Mutating a minibinder against ArsD

The target is the arsenite efflux transporter metallochaperone ArsD from Clostridia.

Target sequence: MKKLDVYEPAMCCSTGVCGPSVDPKLVQFAQDVRWLEAQGATVNRYNLAQSLQAFADSSLIRAALEKEGNKALPAFVMNDAILLKGRYPSRDELAQWFGIGM

Starting binder sequence: SKEEKEEKELEEELKKIEALAEKYEKKGLLNDEKVKKELTKLLEDLINKIGVFGVKYPGFREKMKKFLDRLMKIADKFRLDEIKKLIYYLPPSQ

Predicted structure:
């Protein structure tokens, strides 16, 4: 199964459920990651606050940040290519990237 | 230089947020939930710009502490606990 590397902005809550505000896209993405992992996929999530060096170590991510700043985030990398920037994918998009029938 | 210009832009944005926080403090709004939400969003956005700048310019990481200390003062004053957690994770502010 393919590996997805996810480079995310620094955010108060990565699950989408923290305090009075809920971010439905983050809640859905967390569920989608669990769905992918249940099928044997590897999903690595790197957060700018906790994993700044991982961003610095990636020439793809450095180039995207140089061009677009923090608007390049979140960034989704598979096979040394950025597949998506600036928004979270739908489950249909994830299924397409991993070659999973829906 | 490009780095110096971008650093000035960070400084200007931080000064605007500090002025806004001072205005809210003078109005007695330290515990106002709408104010806290607004400042949380502004500080979170600025933290992301600072982090990106530290990715682009490794030499800036030594200067990051000065910016983060100023953000921490605002976060402490308005009790923005989630912002304080974000600052805690960024190097070199351990």
């Amino acid at each position: 199964m393919k590996k997805l590397d996810v480079y995310e902005p620094a955010m108060c809550c990565s699950t989408g459920v923290c305090g009075p505000s809920v971010d439905p896209k983050l809640v859905q993405f967390a569920q989608d990651v669990r769905w992918l992992e249940a099928q044997g996929a590897t999903v690595n999530r790197y957060n700018l606050a906790q994993s700044l060096q991982a961003f610095a170590d990636s020439s793809l991510i450095r180039a995207a940040l140089e061009k677009e700043g923090n608007k390049a985030l979140p960034a989704f990398v598979m096979n040394d290519a950025i597949l998506l920037k600036g928004r979270y994918p739908s489950r249909d998009e994830l299924a397409q990237w991993f070659g999973i029938g829906m | 230089s490009k780095e110096e210009k971008e650093e000035k832009e960070l400084e200007e944005e931080l000064k605007k947020i500090e002025a806004l926080a001072e205005k809210y403090e003078k109005k007695g709004l330290l515990n106002d939930e709408k104010v806290k939400k607004e400042l949380t969003k502004l500080l979170e956005d600025l933290i992301n710009k600072i982090g990106v700048f530290g990715v682009k310019y490794p030499g800036f990481r030594e200067k990051m502490k000065k910016f983060l200390d100023r953000l921490m003062k605002i976060a402490d004053k308005f009790r923005l606990d989630e912002i304080k957690k974000l600052i805690y994770y960024l190097p070199p502010s351990q």

Every structure here is predicted, and each effect on binding is a computed assessment of the modelled interface, not a measurement.

1. With the starting binder as the reference, what does L86W in its fourth helix do? Prediction: The variant ranks lower. Leu86 rests against target Ala10, Met11 and Cys12, whereas tryptophan trades Cys12 for Ala49. Binder Ile83 gains target Met11, but binder Glu82 also loses Cys12. The large ring seems to fit this target loop less well than leucine.

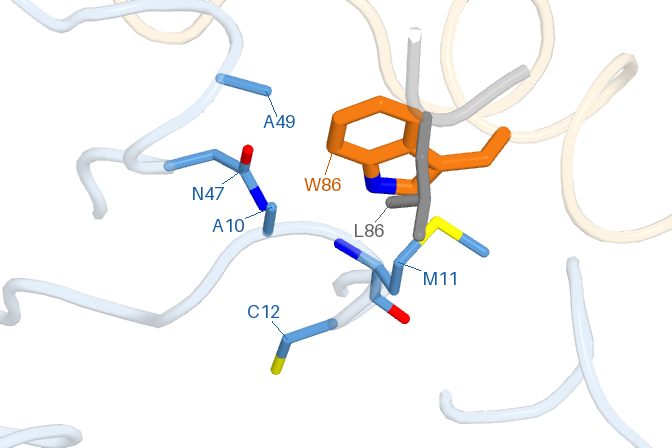
L86W near target Ala10, Met11, Cys12 and Ala49, with the old binder laid onto the new pose, the old side chain gray, the new one orange and target residues blue. The close-ups each come from a single predicted structure, whose polar contacts are dashed; the text goes by what most predictions agree on, which may be fewer bonds.

2. How does T40V in the binder's second helix fare? Prediction: The mutation is predicted to be harmless, and the reference stays. Thr40 has no steady target contact and valine only grazes target Cys12, so replacing a hydroxyl with a methyl group probably matters little this far out.

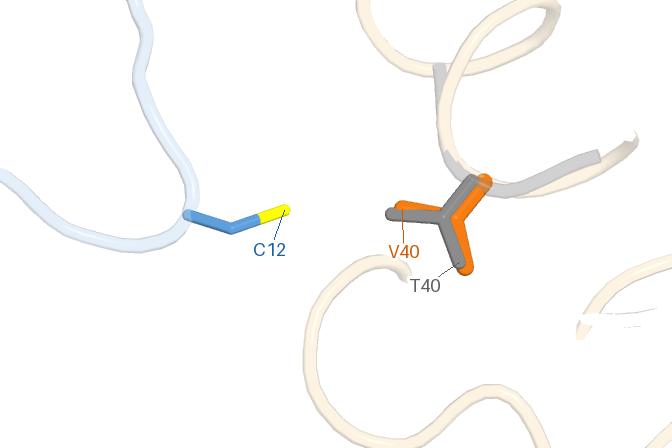
T40V beside target Cys12.

3. What happens with Y89D in the binder's fourth helix? Prediction: It is computed to be favorable, and this variant becomes the reference. Aspartate lies against target Ala49 and Gln50, just as tyrosine does. A small, charged side chain may suit the surroundings of the polar Gln50 better than an aromatic ring, but the contacts alone do not explain the gain.

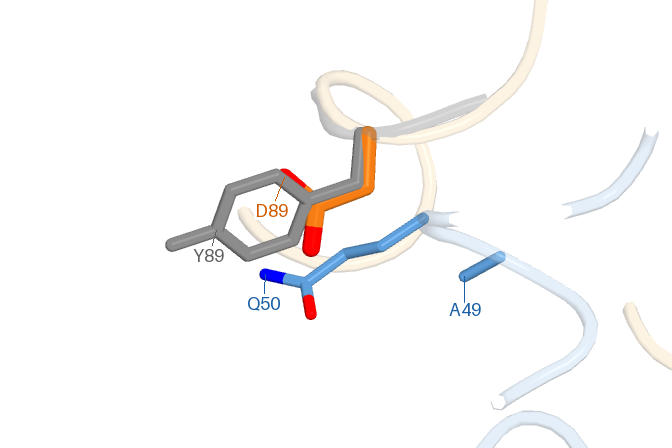
Y89D with target Ala49 and Gln50.

4. Does K56M in the binder's second helix make a difference? Prediction: The variant ranks about level with the reference and is not kept. Methionine preserves lysine's contacts with target Leu65 and Glu66 and adds Arg62, while binder Glu44 loses target Met11. The positive charge appears dispensable, even beside a glutamate.

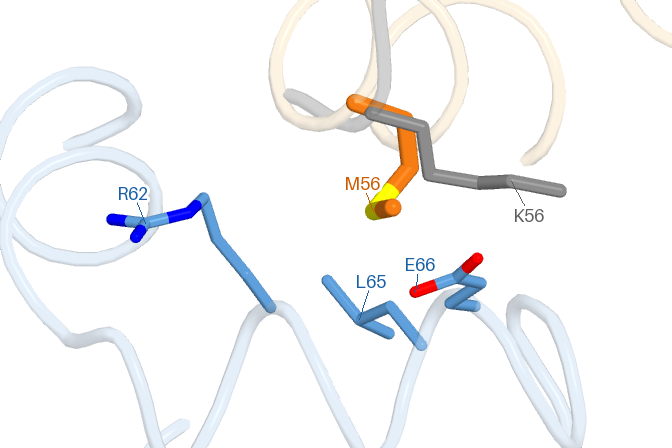
K56M with target Arg62, Leu65 and Glu66.

5. What follows from K2H in the binder's first helix? Prediction: The change is computed to be neutral, so Lys2 stays. Lysine forms a salt bridge with target Glu66, and histidine makes no lasting contact. The bridge apparently adds little, as is common for charge pairs that compete with water.

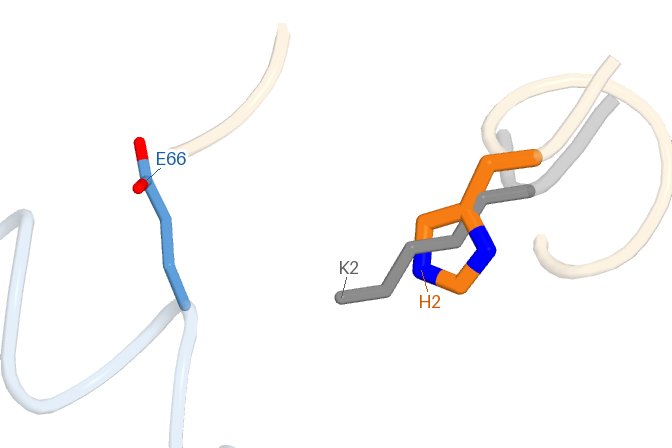
K2H and target Glu66.

6. How does the binder respond to E82W in its fourth helix? Prediction: The mutation is predicted to be harmful. Glu82 touches target Cys12, and tryptophan extends that contact to target Cys18, Gly19 and Pro20. Binder Asp89 gains a hydrogen bond to target Gln50, while binder Glu44 loses target Met11. That loss is tolerated with K56M, so the cause is unclear, but covering more of the target is evidently not enough.

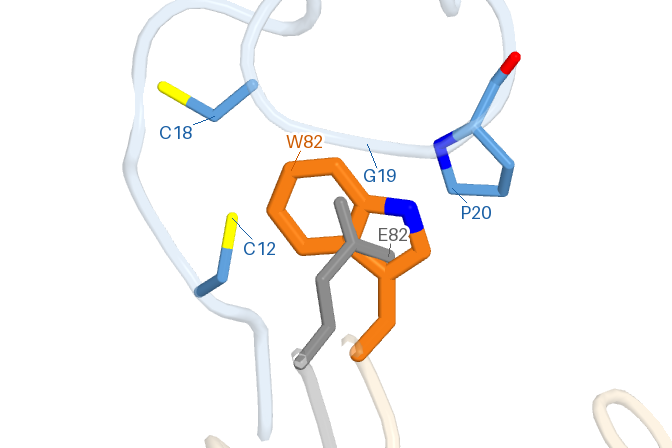
E82W with target Cys12, Cys18, Gly19 and Pro20.

7. What is the effect of G51W in the binder's second helix? Prediction: It is computed to be unfavorable. Gly51 only brushes target Leu48 and Leu52, while tryptophan presses against both and against Ala49. However, binder Asp89 loses target Ala49 and Gln50, and binder Glu82 loses target Cys12. The ring may act as a wedge that holds the fourth helix away from the target.

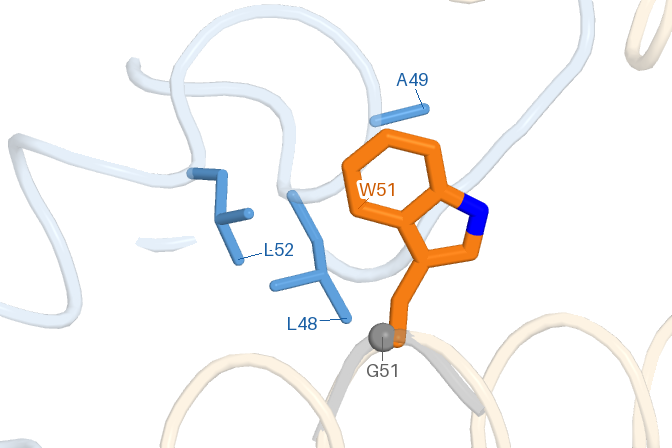
G51W among target Leu48, Ala49 and Leu52.

8. Where does M64A, in the binder's third helix, place the design? Prediction: It ranks lower than the reference. Met64 lightly touches target Leu52, and alanine has no steady contact. Binder Pro91 gains target Gln50, but binder Leu86 loses target Ala10 and Cys12, and binder Asp89 loses target Ala49. These indirect effects suggest that methionine helps support the binding face.

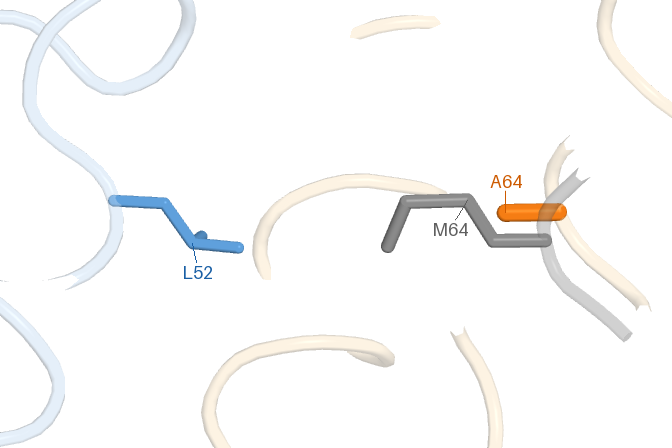
M64A near target Leu52.

9. What about K56H in the binder's second helix? Prediction: This mutation is computed to be unfavorable. Histidine retains target Leu65 and Glu66, adds Arg62 and forms a hydrogen bond to the Glu66 backbone, while binder Val52 loses target Gly69. Since methionine is tolerated here, a long, flexible chain may fit better than a short ring, even one that adds a hydrogen bond.

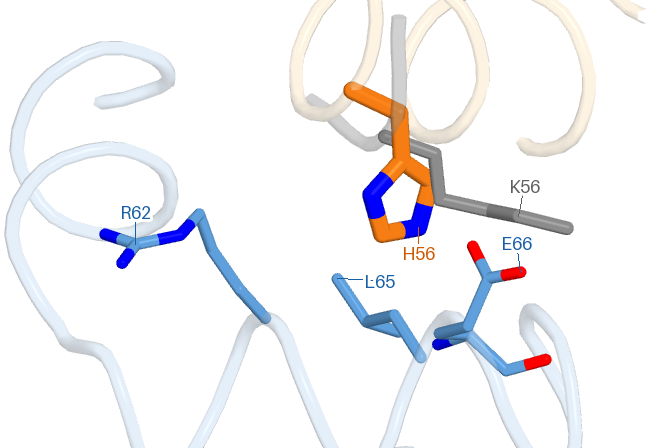
K56H with target Arg62, Leu65 and Glu66.

10. How does M64K in the binder's third helix compare? Prediction: The variant ranks far lower. Like methionine, lysine just grazes target Leu52. Binder Leu86 trades target Cys12 for Ala49, binder Val55 loses target Ala56, and binder Arg61 loses its hydrogen bond to target Gln53, although binder Glu44 gains one to the Cys12 backbone. Together with M64A, this suggests that the position needs hydrophobic bulk, with a charge more disruptive than a gap.

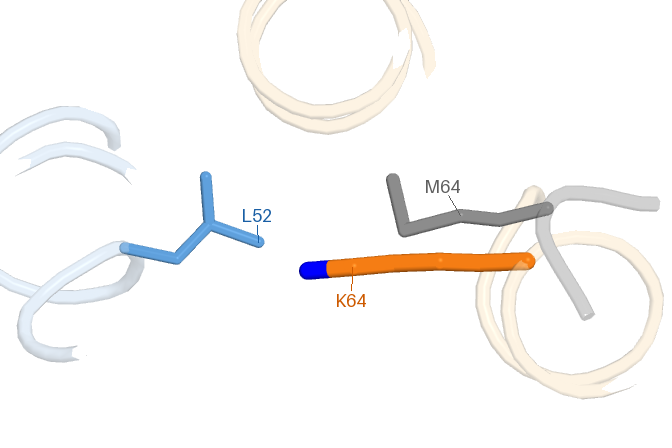
M64K near target Leu52.

11. What does V52D do in the binder's second helix? Prediction: It is predicted to be very harmful. Valine nestles against target Leu65, Gly69 and Asn70, but aspartate only skims Leu48, Leu65 and Asn70. Binder Val55, Lys56 and Asp89 lose target Ala56, Glu66 and Ala49, respectively. New hydrogen bonds to target Cys12 and Asn70 and closer contact between binder Met64 and target Leu52 do not compensate. The likely cost is stripping water from a charge placed among leucines.

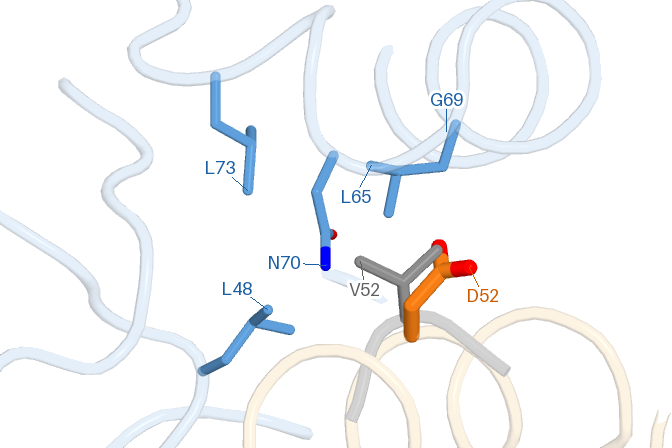
V52D with target Leu48, Leu65, Gly69, Asn70 and Leu73.

12. What comes of N48W, also in the binder's second helix? Prediction: It is computed to be strongly unfavorable. Asn48 fits against target Pro9 and Ala10 and forms a hydrogen bond to the Ala10 backbone. The tryptophan variant cannot be placed reliably on the target, so its contacts are unknown. Plausibly, the site needs a compact polar group and has no room for the ring.

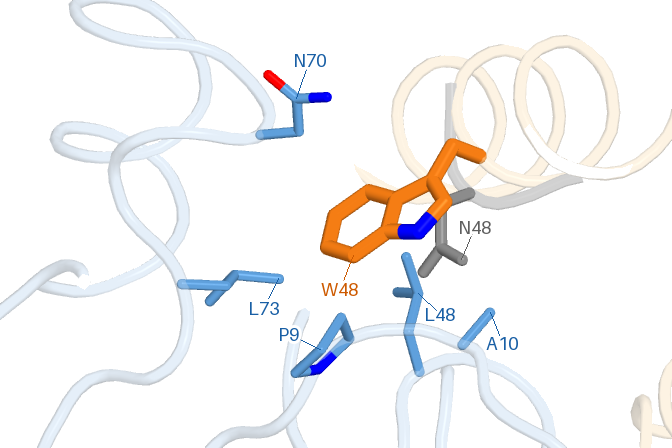
N48W with target Pro9, Ala10, Leu48, Asn70 and Leu73.

13. Does the charge reversal K49E in the binder's second helix matter? Prediction: It is predicted to be harmless, and the reference is unchanged. Either side chain makes only glancing contact with target Asn70, which suggests little preference for charge. Elsewhere, binder Glu44 gains a hydrogen bond to the target Cys12 backbone, and binder Val52 loses target Gly69.

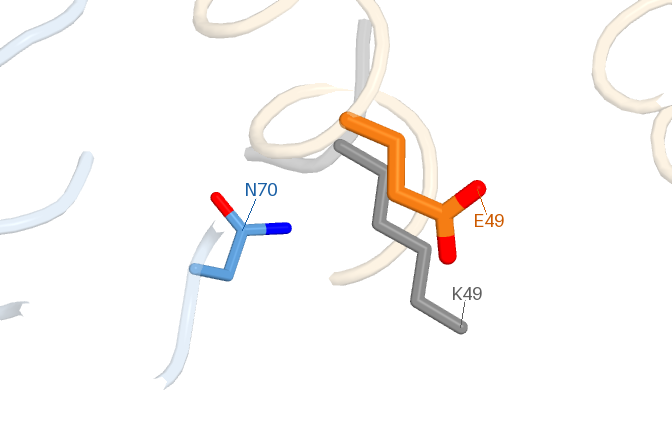
K49E beside target Asn70.

14. How does E44M in the binder's second helix turn out? Prediction: The variant ranks lower. Glu44 lies against target Met11, whereas methionine scarcely reaches Ala10. Binder Glu82 gains a hydrogen bond to target Ser21 and binder Lys85 meets target Cys12, but binder Leu86 loses Cys12 and binder Asp89 loses target Ala49 and Gln50. Glutamate may help align this target loop, where it can accept a backbone hydrogen bond in other variants.

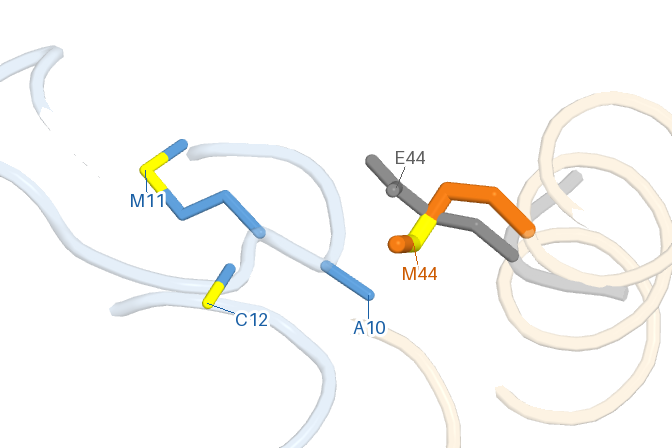
E44M with target Ala10, Met11 and Cys12.

15. What changes with R61Y in the binder's third helix? Prediction: The variant ranks about the same and is not kept. Arginine's hydrogen bond to target Gln53 gives way to tyrosine's contact with target Leu52, and binder Val55 loses target Ala56. Either the exchange is even or these contacts contribute little.

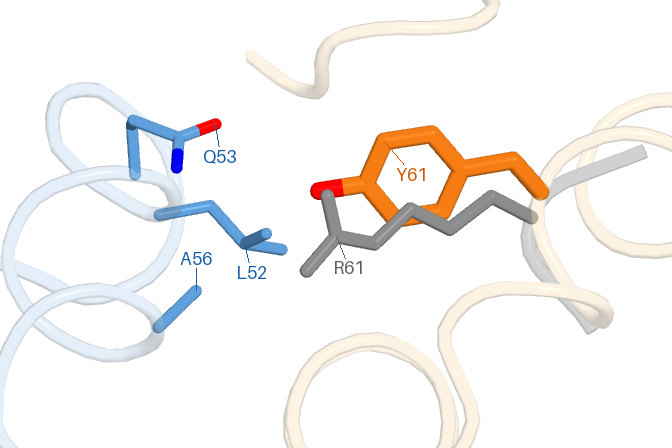
R61Y with target Leu52, Gln53 and Ala56.

16. And R61K at the same binder position? Prediction: It is computed to be neutral, so Arg61 remains. Lysine gives up the hydrogen bond to target Gln53 and finds no steady partner instead. With nothing replacing it, that bond appears to be dispensable.

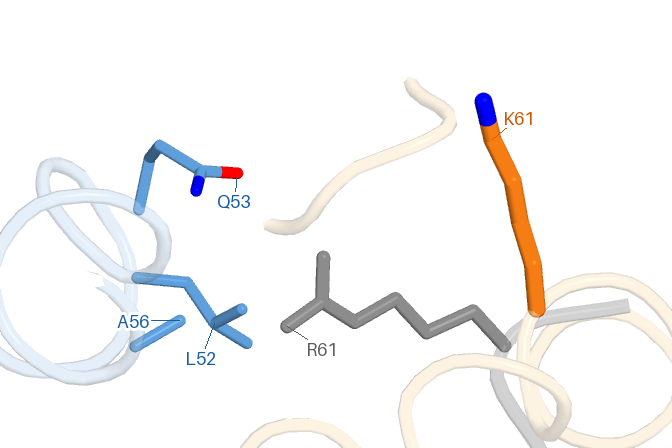
R61K with target Leu52, Gln53 and Ala56.

17. What results from L86N in the binder's fourth helix? Prediction: The mutation is predicted to be harmful. Leucine's contacts with target Ala10, Met11 and Cys12 vanish, leaving asparagine faintly touching Gln50. Binder Glu82 moves from target Cys12 to Pro20, and binder Tyr88 meets target Leu48 and forms a backbone hydrogen bond with Ala49. Binder Val55 and Asp89 lose target Ala56 and Ala49, respectively. Without its nonpolar anchor, the helix seems to settle differently.

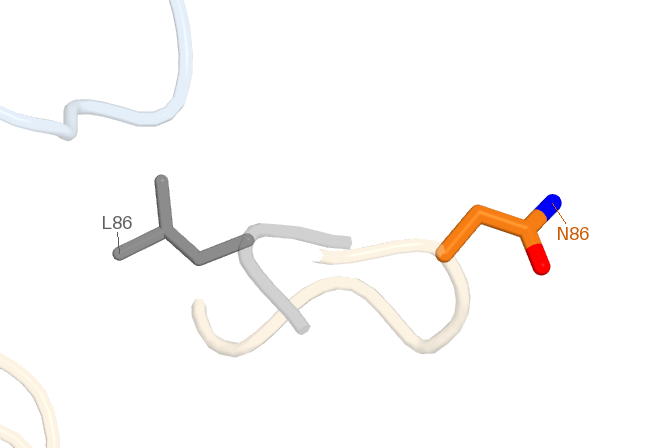
L86N with the old binder laid onto the new pose and no target residue near enough to draw.

18. How does L86R fare at that binder position? Prediction: It ranks lower than the reference. Arginine keeps target Ala10 and Met11, adds Ala49 and forms a hydrogen bond to the Ala10 backbone, but binder Asn48 no longer fits against target Pro9 and Ala10. As with tryptophan and asparagine, both this position and binder Glu82 lose target Cys12, suggesting that leucine's size and nonpolar character matter together.

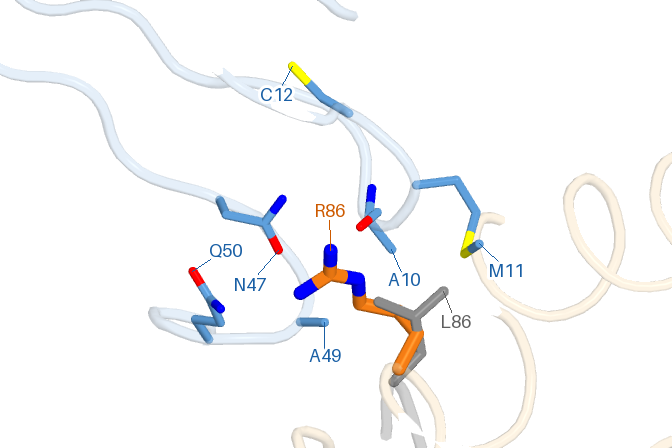
L86R with target Ala10, Met11, Cys12 and Ala49.

19. What does G54M do in the binder's second helix? Prediction: It is predicted to be helpful, and the variant becomes the reference. Glycine has no steady target contact, while methionine reaches target Leu52. Binder Glu44 gains a hydrogen bond to the target Cys12 backbone, while binder Val55 loses target Ala56 and binder Arg61 loses its bond to target Gln53. The gain plausibly comes from a flexible, nonpolar chain covering more of the leucine.

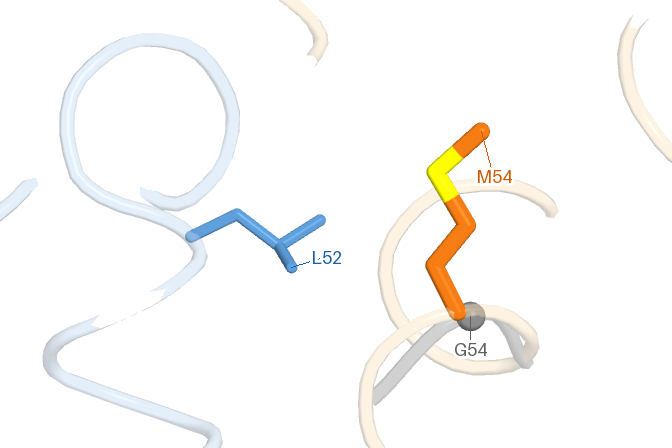
G54M beside target Leu52.

The best design overall carries Y89D and G54M. It ranks far higher than the starting binder, and its interface is predicted with confidence.

Final binder sequence: SKEEKEEKELEEELKKIEALAEKYEKKGLLNDEKVKKELTKLLEDLINKIGVFMVKYPGFREKMKKFLDRLMKIADKFRLDEIKKLIYDLPPSQ

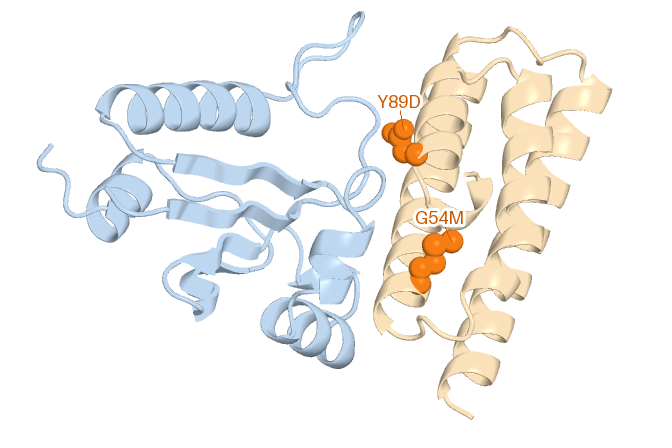
The final complex, with the target pale blue, the binder pale orange and side chains that differ from the start as orange spheres.

Against the target's helical patch, the predictions favor nonpolar binder side chains: Val52 at target Leu65 and the nearby Asn70, Val55 at target Leu52, Phe55 and Leu65, and Met54 at target Leu52, with binder Met64 apparently giving support. At the target loop from Pro9 to Cys12, they favor a binder with a leucine at 86 and with Asn48 and Glu44 forming hydrogen bonds to the target backbone. Beside target Ala49 and Gln50, they prefer aspartate to tyrosine at binder position 89, while binder Leu90 and Pro91 cover target Ala49 and Leu52.

The predictions disfavor tryptophan at binder positions 48, 51, 82 and 86, aspartate at 52, alanine or lysine at 64, polar replacements at 86, methionine at 44 and histidine at 56. Binder positions 2, 40, 49 and 61 tolerate the mutations tried. Overall, they favor added nonpolar contact that leaves the binder seated on the target loops around Cys12 and Ala49.